Substitutions in an antibody Fv modelled against a phosphopantetheine binding protein

The target is a phosphopantetheine binding protein from Actinomycetes.

Target sequence: MWDEQFEELLRRYLPFLSPEDPIEGDTRLRDFGLDSLGMVELLAQLEAAYDVRFVDDALTLETFETPDVLWKTLQSFK

Starting Fv, with the heavy chain (HC) and light chain (LC) each numbered sequentially: VH: QVQLVQSGAEVKKPGASVKVSCKAFGYTFTTYFIHWVRQAPGQGLEWVGWIYPGYGMKRYAQKFQGRVTMTRDTSISTAYMELSRLRSDDTAVYYCARLELGPGAALDSWGQGTMVTVSS VL: DIQMTQSPSSVSASVGDRVTIACQASQYIDDFLNWYQQRPGKAPQLLIYAADTLHSGVPSRFSGSGSGTDFTLTINSLQPEDFATYYCQQGYNDLVTFGGGTKLEIK

Co-folded model of the target and the binder:
Amino acid sequence: MWDEQFEELLRRYLPFLSPEDPIEGDTRLRDFGLDSLGMVELLAQLEAAYDVRFVDDALTLETFETPDVLWKTLQSFK
Amino acid sequence: QVQLVQSGAEVKKPGASVKVSCKAFGYTFTTYFIHWVRQAPGQGLEWVGWIYPGYGMKRYAQKFQGRVTMTRDTSISTAYMELSRLRSDDTAVYYCARLELGPGAALDSWGQGTMVTVSS
Amino acid sequence: DIQMTQSPSSVSASVGDRVTIACQASQYIDDFLNWYQQRPGKAPQLLIYAADTLHSGVPSRFSGSGSGTDFTLTINSLQPEDFATYYCQQGYNDLVTFGGGTKLEIK
């Protein structure tokens, strides 16, 4: 599904998720504390880690609904 | 120095639209949130929404959802707010402001304001 | 939504007086509370950020305090230029909310 690097980066921005709890493909990221600052910082980290650029209007708040949506969106920029 | 310069005053009739611009100087436009805040005459500050110019992500206050559109042109470091189907209670000064992501998450630089008057 | 309640809505005071303005959040916001000064006919300006830190160039007669839900702005020696309206604003989440404002009138 997604790799370990993606999961490690994503966990940094989910302050309400316990380190022992799993991240599921349908986990509602905003319910676990992902806010607008976290989204921007996470995108910058993903750009660096996967050598991609998110420079157009393709991204919306729905992009950050779940890890599955975010991962699929990241793959589309590779 | 950080500076936000807004477009000039507008007089509109009910039902029209208005588009206000906010040109940024003295900082990297794409890495700071721009918020839009309005103030009706004699009233307090009312948040309209934000845009993050680097990614084009945006969020609107529920009151304005469906009537407001926030856009930007990164090539000229300019943010825009368009409000449609204007009515007399949209008469206000409209401000853009830059959000500093440091301690407090404060609006540390404000444009001079754009007066929008809606009258028949 | 985090609601911000300011009190009083207006205050009249003399030059040299000490003035205190209160702001209360409807839920915990840590120290993510900012204060703005708006002089008549002007845009708001950042005064204090993170509850108690003065923005660059702000005179030391201004001070802020509080954390959690209850916050206070204090002006210790009121000057004529302090005639303005003061707003608090929470920065805890991305749904920005302002207090209703406190108009300071100088006698």
């Amino acid at each position: 599904m997604w790799d370990e690097q993606f999961e490690e980066l994503l966990r940094r921005y989910l302050p309400f998720l316990s380190p022992e709890d799993p991240i599921e493909g349908d986990t509602r990221l905003r319910d676990f504390g992902l806010d607008s600052l976290g989204m921007v910082e996470l995108l910058a980290q993903l750009e660096a880690a996967y050598d991609v650029r998110f420079v157009d209007d393709a991204l919306t708040l729905e992009t950050f609904e779940t890890p599955d949506v975010l991962w699929k969106t990241l793959q589309s920029f590779k | 120095q950080v500076q936000l310069v807004q477009s000039g005053a507008e007089v509109k009739k009910p039902g029209a639209s208005v588009k206000v611009s906010c040109k940024a100087f003295g900082y990297t436009f794409t890495t700071y949130f721009i918020h839009w805040v309005r103030q009706a005459p004699g009233q307090g500050l009312e948040w309209v929404g934000w845009i993050y110019p680097g990614y084009g992500m945006k969020r609107y206050a529920q009151k304005f959802q469906g009537r407001v559109t926030m856009t930007r042109d990164t090539s000229i470091s300019t943010a825009y707010m368009e409000l449609s189907r204007l009515r007399s209670d949209d008469t206000a000064v409209y401000y853009c402001a830059r959000l500093e992501l440091g301690p407090g998450a404060a609006l540390d630089s404000w444009g001079q304001g754009t007066m929008v008057t809606v009258s028949s | 939504d985090i609601q911000m309640t300011q009190s009083p809505s207006s205050v009249s005071a003399s030059v040299g007086d000490r003035v205190t303005i209160a702001c209360q959040a409807s839920q915990y916001i840590d120290d993510f509370l900012n204060w703005y000064q708006q002089r008549p006919g002007k845009a708001p300006q950042l005064l204090i950020y993170a509850a108690d830190t003065l923005h660059s160039g702000v005179p030391s007669r201004f001070s802020g305090s509080g954390s959690g839900t209850d916050f206070t702005l204090t002006i210790n020696s009121l000057q004529p230029e302090d005639f303005a309206t003061y707003y608090c604003q929470q920065g805890y989440n991305d749904l920005v909310t302002f207090g209703g404002g406190t108009k300071l009138e100088i006698k």

All structures and outcomes are computed rather than measured, so every statement about binding is a prediction.

Step 1 applies HC Gly54Ala + Tyr55Arg + Lys58Ser to the starting design, the first incumbent. Within CDR-H2, Tyr55 lies against target Val40, Leu43, Glu47, Phe54 and Leu59 and hydrogen-bonds to Glu47, while Lys58 grazes target Leu61 and Gly54 has no consistent partner. The combination is predicted to be strongly deleterious and is dropped. No reliable bound arrangement emerges. Placing a flexible, charged arginine on a largely hydrophobic patch is a plausible cause, although the three effects cannot be separated.

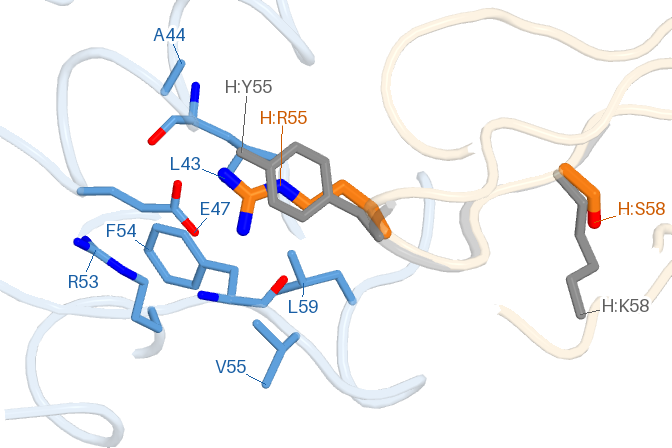
HC Tyr55Arg + Lys58Ser are overlaid on the incumbent's pose near target Leu43, Glu47, Phe54 and Leu59, with old side chains gray, new ones orange and target residues blue. Each close-up shows one of several predicted models, with close polar atoms joined by dashes; the text counts only contacts that most of the models share.

Step 2 makes LC Phe32Lys in CDR-L1, where the phenylalanine has no lasting contact with the target. The substitution is predicted to be beneficial, and the variant becomes the incumbent. The lysine does not engage the target either, but target Leu37 now meets HC Phe33 instead of HC Leu101. The effect may be indirect, as the contacts do not clearly explain it.

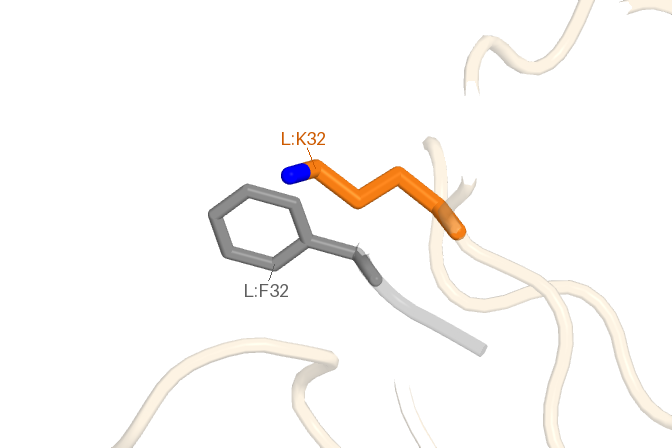
LC Phe32Lys is shown with no target residue near enough to draw.

Step 3 introduces HC Tyr55Leu. In the incumbent, the tyrosine covers target Val40, Leu43, Glu47, Phe54 and Leu59, with hydrogen bonds to Glu47 and the backbone of Ala44. Leucine is predicted to be strongly deleterious, so tyrosine stays. The variant cannot be placed on the target with confidence. Hydrophobicity alone appears insufficient here, since leucine has neither the reach of the ring nor a hydroxyl for hydrogen bonding.

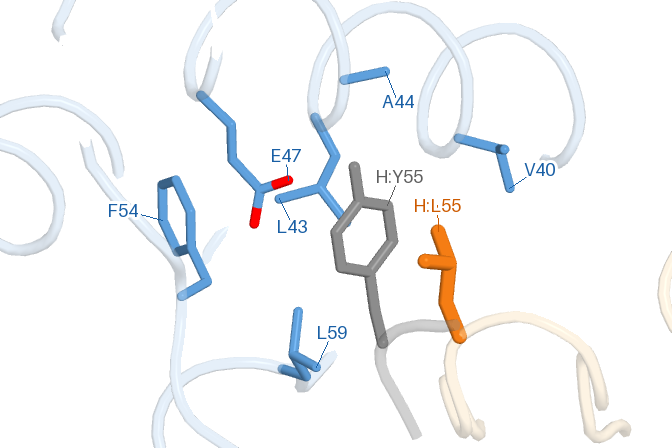
HC Tyr55Leu is shown with target Val40, Leu43, Ala44, Glu47, Phe54 and Leu59.

In step 4, LC Asp94Gln replaces a CDR-L3 residue that rests against target Ser36 and hydrogen-bonds to it. A large deleterious effect is predicted, and the incumbent stands. The position of the Fv becomes uncertain. A short carboxylate is a good acceptor for a serine hydroxyl, and the longer, neutral glutamine probably cannot reproduce that interaction.

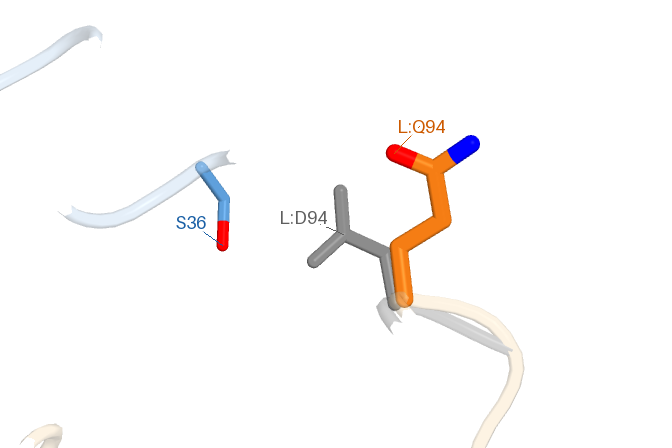
LC Asp94Gln is overlaid on the incumbent's pose beside target Ser36.

Step 5 combines HC Phe33Leu + HC Tyr55Asn + LC Asp94Ser. Phe33, in CDR-H1, contacts target Ser36, Leu37 and Val40, Tyr55 occupies the patch around target Leu43 and Glu47, and Asp94 bonds to target Ser36. This set is predicted to be highly deleterious and is discarded. It yields no dependable model of the complex. Each replacement shortens an interface side chain, so lost packing and hydrogen bonding are likely, with no single substitution identifiable as the cause.

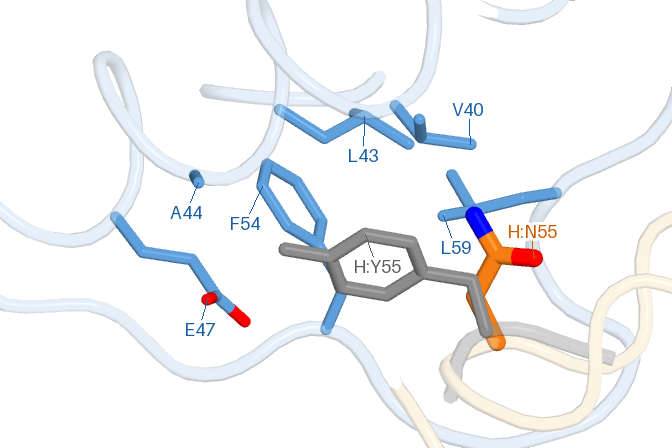
HC Tyr55Asn is overlaid on the incumbent's pose among target Val40, Leu43, Glu47 and Phe54.

Step 6 tests HC Phe33Thr + Tyr52Phe + Met57Leu. Phe33 meets target Ser36, Leu37 and Val40, while in CDR-H2 Tyr52 touches target Val40 and Met57 reaches target Met39, Leu59 and Phe64. Together the substitutions are predicted to be strongly deleterious, and the variant is set aside. Its binding mode is unresolved. Loss of the ring at HC 33 or the hydroxyl at HC 52 could matter, but this step isolates neither.

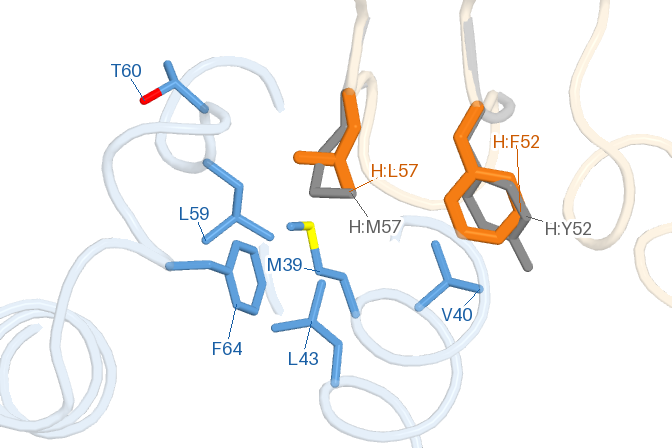
HC Tyr52Phe + Met57Leu are overlaid on the incumbent's pose with target Met39, Val40, Leu59 and Phe64.

Step 7 makes HC Tyr55Trp + HC Lys58Phe + LC Asp94Ser. Tyr55 hydrogen-bonds to target Ala44 and Glu47 from its hydrophobic patch, Lys58 brushes target Leu61, and Asp94 bonds to target Ser36. The predicted effect is strongly deleterious, leaving the incumbent in place. No convincing complex is obtained. Tryptophan is aromatic but bulkier than tyrosine and lacks its hydroxyl, while serine removes the carboxylate at LC 94. Either may contribute, as may the new phenylalanine.

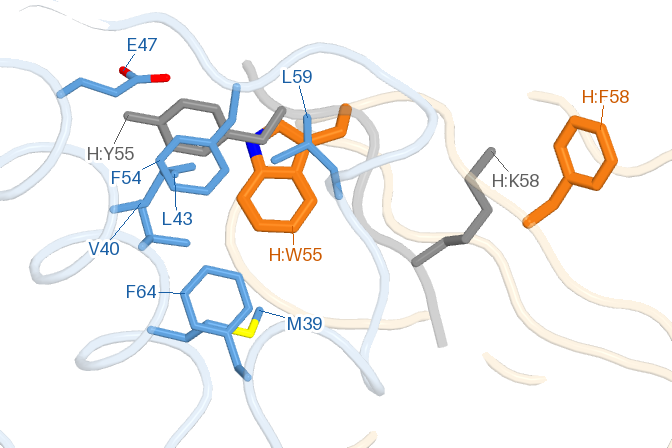
HC Tyr55Trp + Lys58Phe appear with target Val40, Leu43, Glu47, Phe54, Leu59 and Phe64.

Step 8 takes HC Met57Leu alone, replacing the methionine that lies against target Met39, Leu59 and Phe64. It is predicted to be beneficial and joins LC Phe32Lys in the incumbent. Leucine keeps those partners and adds target Thr60 and Leu61. Elsewhere, HC Phe33, Trp50 and Tyr55 lose contact with target Leu37, Leu61 and Leu59, respectively. The branched, less flexible side chain probably fits this hydrophobic surface better. The result also suggests that the loss in step 6 involves the other substitutions made there.

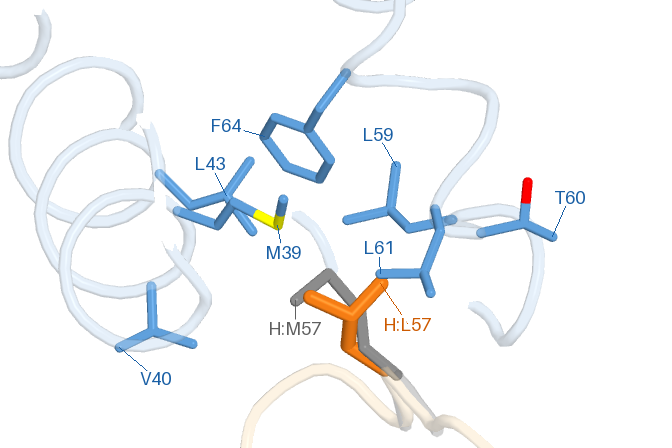
HC Met57Leu is shown among target Met39, Leu59, Thr60, Leu61 and Phe64.

In step 9, LC Leu95Ile alters a CDR-L3 residue with no persistent target contact. The substitution is predicted to be neutral and is not adopted at this step. Isoleucine also stays off the target, although neighbouring LC Asp94 gains a hydrogen bond to the backbone of target Ser36. That bond alone seems to offer no clear advantage.

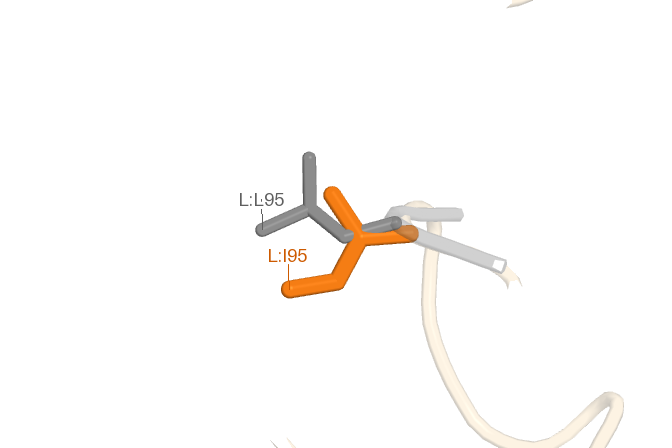
LC Leu95Ile is shown with no target residue in drawing range.

Step 10 makes LC Val96Ala at the next CDR-L3 position, where valine likewise has no regular partner on the target. The prediction is neutral, and the incumbent is unchanged. Alanine forms no new contact, which suggests that the interface depends little on the bulk of this side chain.

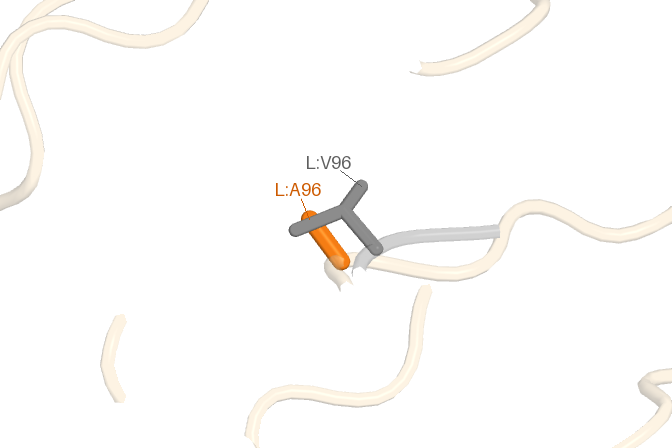
LC Val96Ala is shown with the target too distant to draw.

Step 11 introduces HC Leu101Ile in CDR-H3, where the incumbent's leucine touches target Leu37. This exchange is predicted to be neutral, so leucine remains. Isoleucine makes the same contact, and this hydrophobic pairing apparently tolerates either branching pattern.

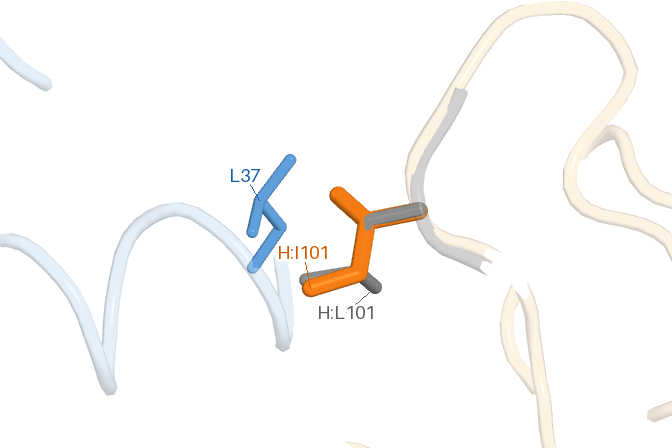
HC Leu101Ile appears beside target Leu37.

Step 12 tests HC Gly104His at a CDR-H3 glycine that does not consistently meet the target. Histidine is predicted to be neutral, and the incumbent holds. The added ring finds no target partner, which may be why it is tolerated. As in step 9, LC Asp94 acquires a hydrogen bond to the backbone of target Ser36.

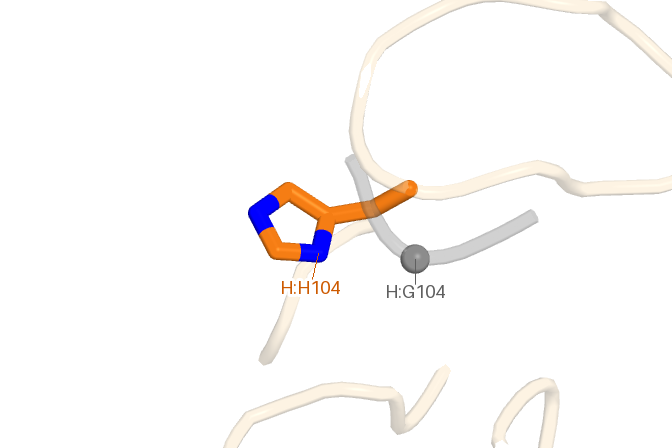
HC Gly104His is shown with no target residue close enough to include.

In step 13, HC Phe33Leu replaces the ring that now lies over target Ser36 and Val40. The substitution is predicted to be strongly deleterious and is rejected. Leucine retains only Ser36, and HC Tyr55 loses both its contact with target Val40 and its bond to the Ala44 backbone. HC Trp50 and Leu99 pick up target Leu61 and Leu37, respectively, while HC Arg59 approaches the similarly charged target Arg30. The ring thus seems both to cover Val40 and to help seat the target helix against HC Tyr55.

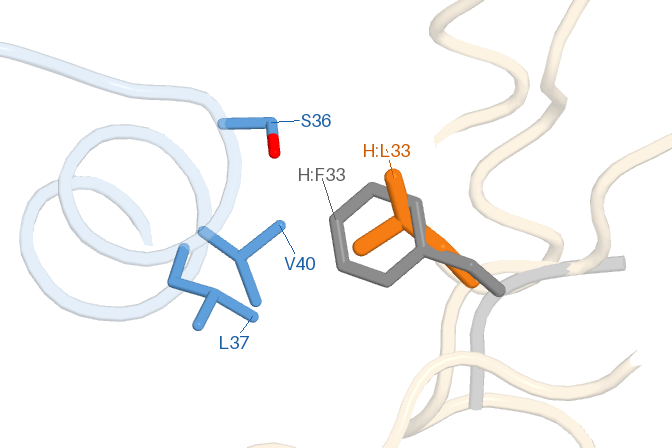
HC Phe33Leu is shown with target Ser36, Leu37 and Val40.

Step 14 replaces the same ring over target Ser36 and Val40 through HC Phe33Asp. Aspartate is also predicted to be strongly deleterious, and phenylalanine is kept. Here the Fv has no well-defined placement. A small charged group probably gives up the ring's packing and is also costly to bury beside target Leu37 and Val40.

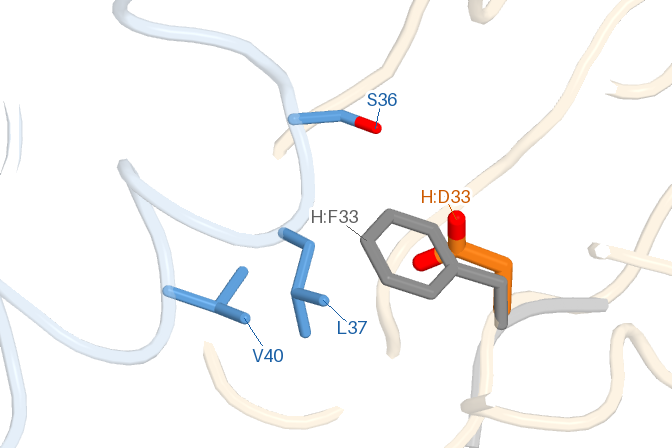
HC Phe33Asp is overlaid on the incumbent's pose near target Ser36, Leu37 and Val40.

Step 15 makes HC Lys58Trp, where the lysine only skims target Leu61. The predicted effect is neutral, and the substitution is not carried forward. Tryptophan touches Leu61 just as lightly, and HC Tyr55 regains target Leu59. Tolerance of so different a side chain suggests that HC 58 is peripheral, and less likely to account for the losses in steps 1 and 7.

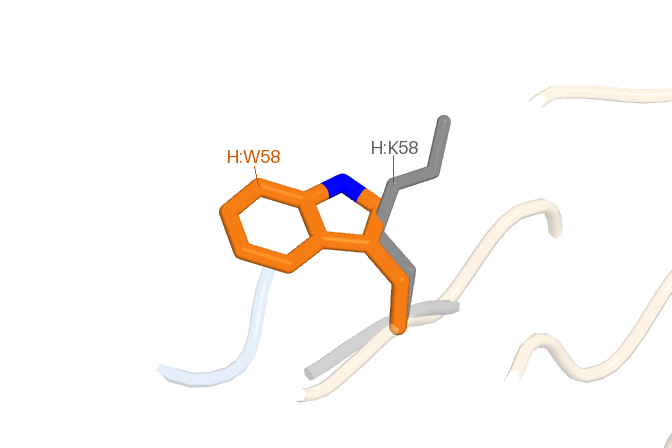
HC Lys58Trp is shown with no target residue near enough to draw.

Step 16 introduces HC Leu99Ser at a CDR-H3 position without stable target contact. It is predicted to be strongly deleterious, so leucine is retained. Serine makes no contact either, but HC Phe33 loses target Val40 and HC Tyr55 loses its bond to the target Ala44 backbone. Meanwhile, HC Leu101 reaches Val40 and LC Asp94 bonds to the target Ser36 backbone. Leu99 may therefore support the binding loops from within, a role that a small polar residue would fill poorly.

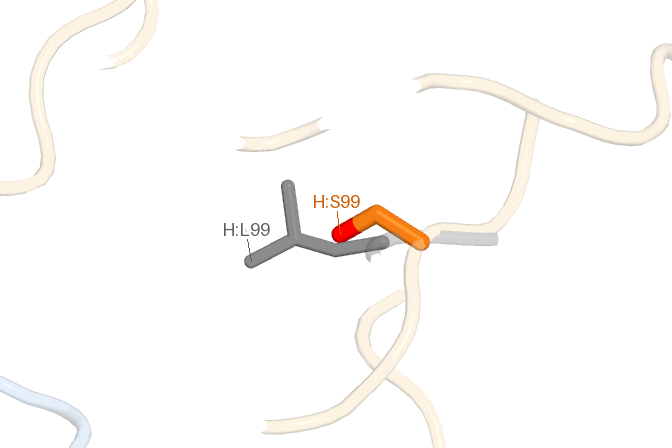
HC Leu99Ser is shown with the target out of drawing range.

Step 17 combines HC Tyr52Arg + Gly54Ala + Leu57Ile. Tyr52 rests on target Val40, Gly54 lightly touches target Phe54, and Leu57 contacts target Met39, Leu59, Thr60, Leu61 and Phe64. A large deleterious effect is predicted, and none of the three is kept. The modelled complex is too uncertain for contacts to be assigned. A charge beside Val40, a methyl group at a glycine in the loop, or altered branching at HC 57 could each be responsible.

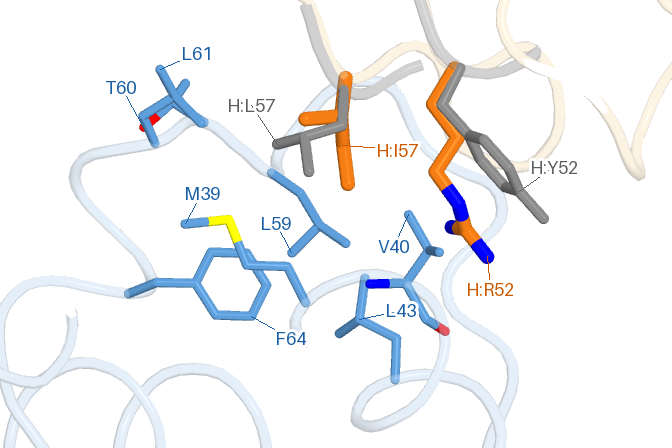
HC Tyr52Arg + Leu57Ile are overlaid on the incumbent's pose with target Met39, Val40, Leu59, Leu61 and Phe64.

Step 18 joins HC Gly104His + LC Leu95Ile + LC Val96Ala, at positions where none of the old residues steadily engages the target. Although each is neutral alone, together they are predicted to be beneficial, and the variant becomes the incumbent. The new side chains still make no sustained target contact. LC Asp94, however, bonds to the backbone of target Ser36 and lies against target Asp35, despite their shared negative charge. Small adjustments of CDR-H3 and CDR-L3 may add up, but the contacts do not fully explain the gain, because the same backbone bond appears in neutral variants.

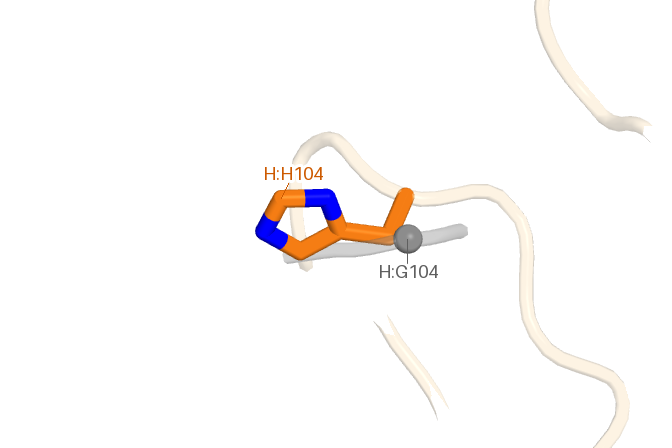
HC Gly104His is shown in close-up, with no target residue near enough to draw.

The best design overall carries HC Met57Leu + HC Gly104His + LC Phe32Lys + LC Leu95Ile + LC Val96Ala and is predicted to bind far better than the starting Fv, with a confidently modelled interface.

Its sequence: VH: QVQLVQSGAEVKKPGASVKVSCKAFGYTFTTYFIHWVRQAPGQGLEWVGWIYPGYGLKRYAQKFQGRVTMTRDTSISTAYMELSRLRSDDTAVYYCARLELGPHAALDSWGQGTMVTVSS VL: DIQMTQSPSSVSASVGDRVTIACQASQYIDDKLNWYQQRPGKAPQLLIYAADTLHSGVPSRFSGSGSGTDFTLTINSLQPEDFATYYCQQGYNDIATFGGGTKLEIK

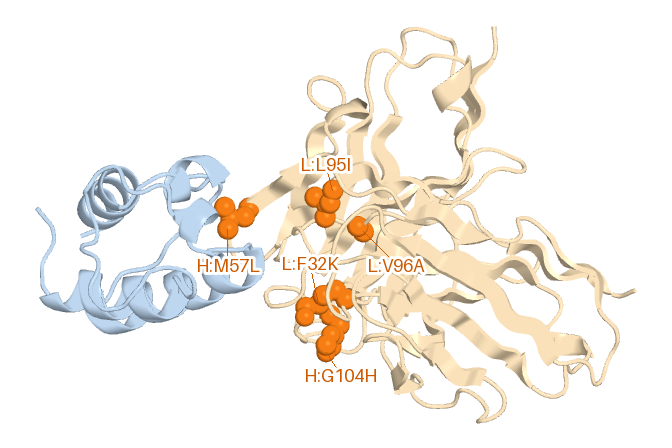
The whole final complex is shown with the target pale blue, the binder pale orange and side chains that differ from the start as orange spheres.

For this target, the predictions favor aromatic side chains along the helical surface from Ser36 to Glu47. HC Phe33 covers target Ser36 and Val40, with HC Trp50 also on Ser36 and HC Tyr52 on Val40. HC Tyr55 supplies both a ring for target Val40, Leu43 and Phe54 and hydrogen bonds to Glu47 and the Ala44 backbone. At HC 57, leucine is preferred to methionine, and in the best design it sits against target Thr60 and Phe64. At LC 94, the favored residue is a short aspartate that hydrogen-bonds to target Ser36. Around this core, HC Arg59 lies on target Leu61, and HC Lys58 and framework Arg72 form salt bridges with target Asp57, although Lys58 is replaceable in an earlier incumbent.

The predictions disfavor smaller or charged residues at HC 33, glutamine at LC 94 and serine in place of the hydrophobic HC Leu99. Every variant lacking HC Tyr55 also fares much worse, though only leucine is tested there alone. The favored course is to preserve these residues and vary the surrounding positions, such as LC 32, LC 95, LC 96 and HC 104, where substitutions can improve predicted binding without direct contact, in some cases only in combination.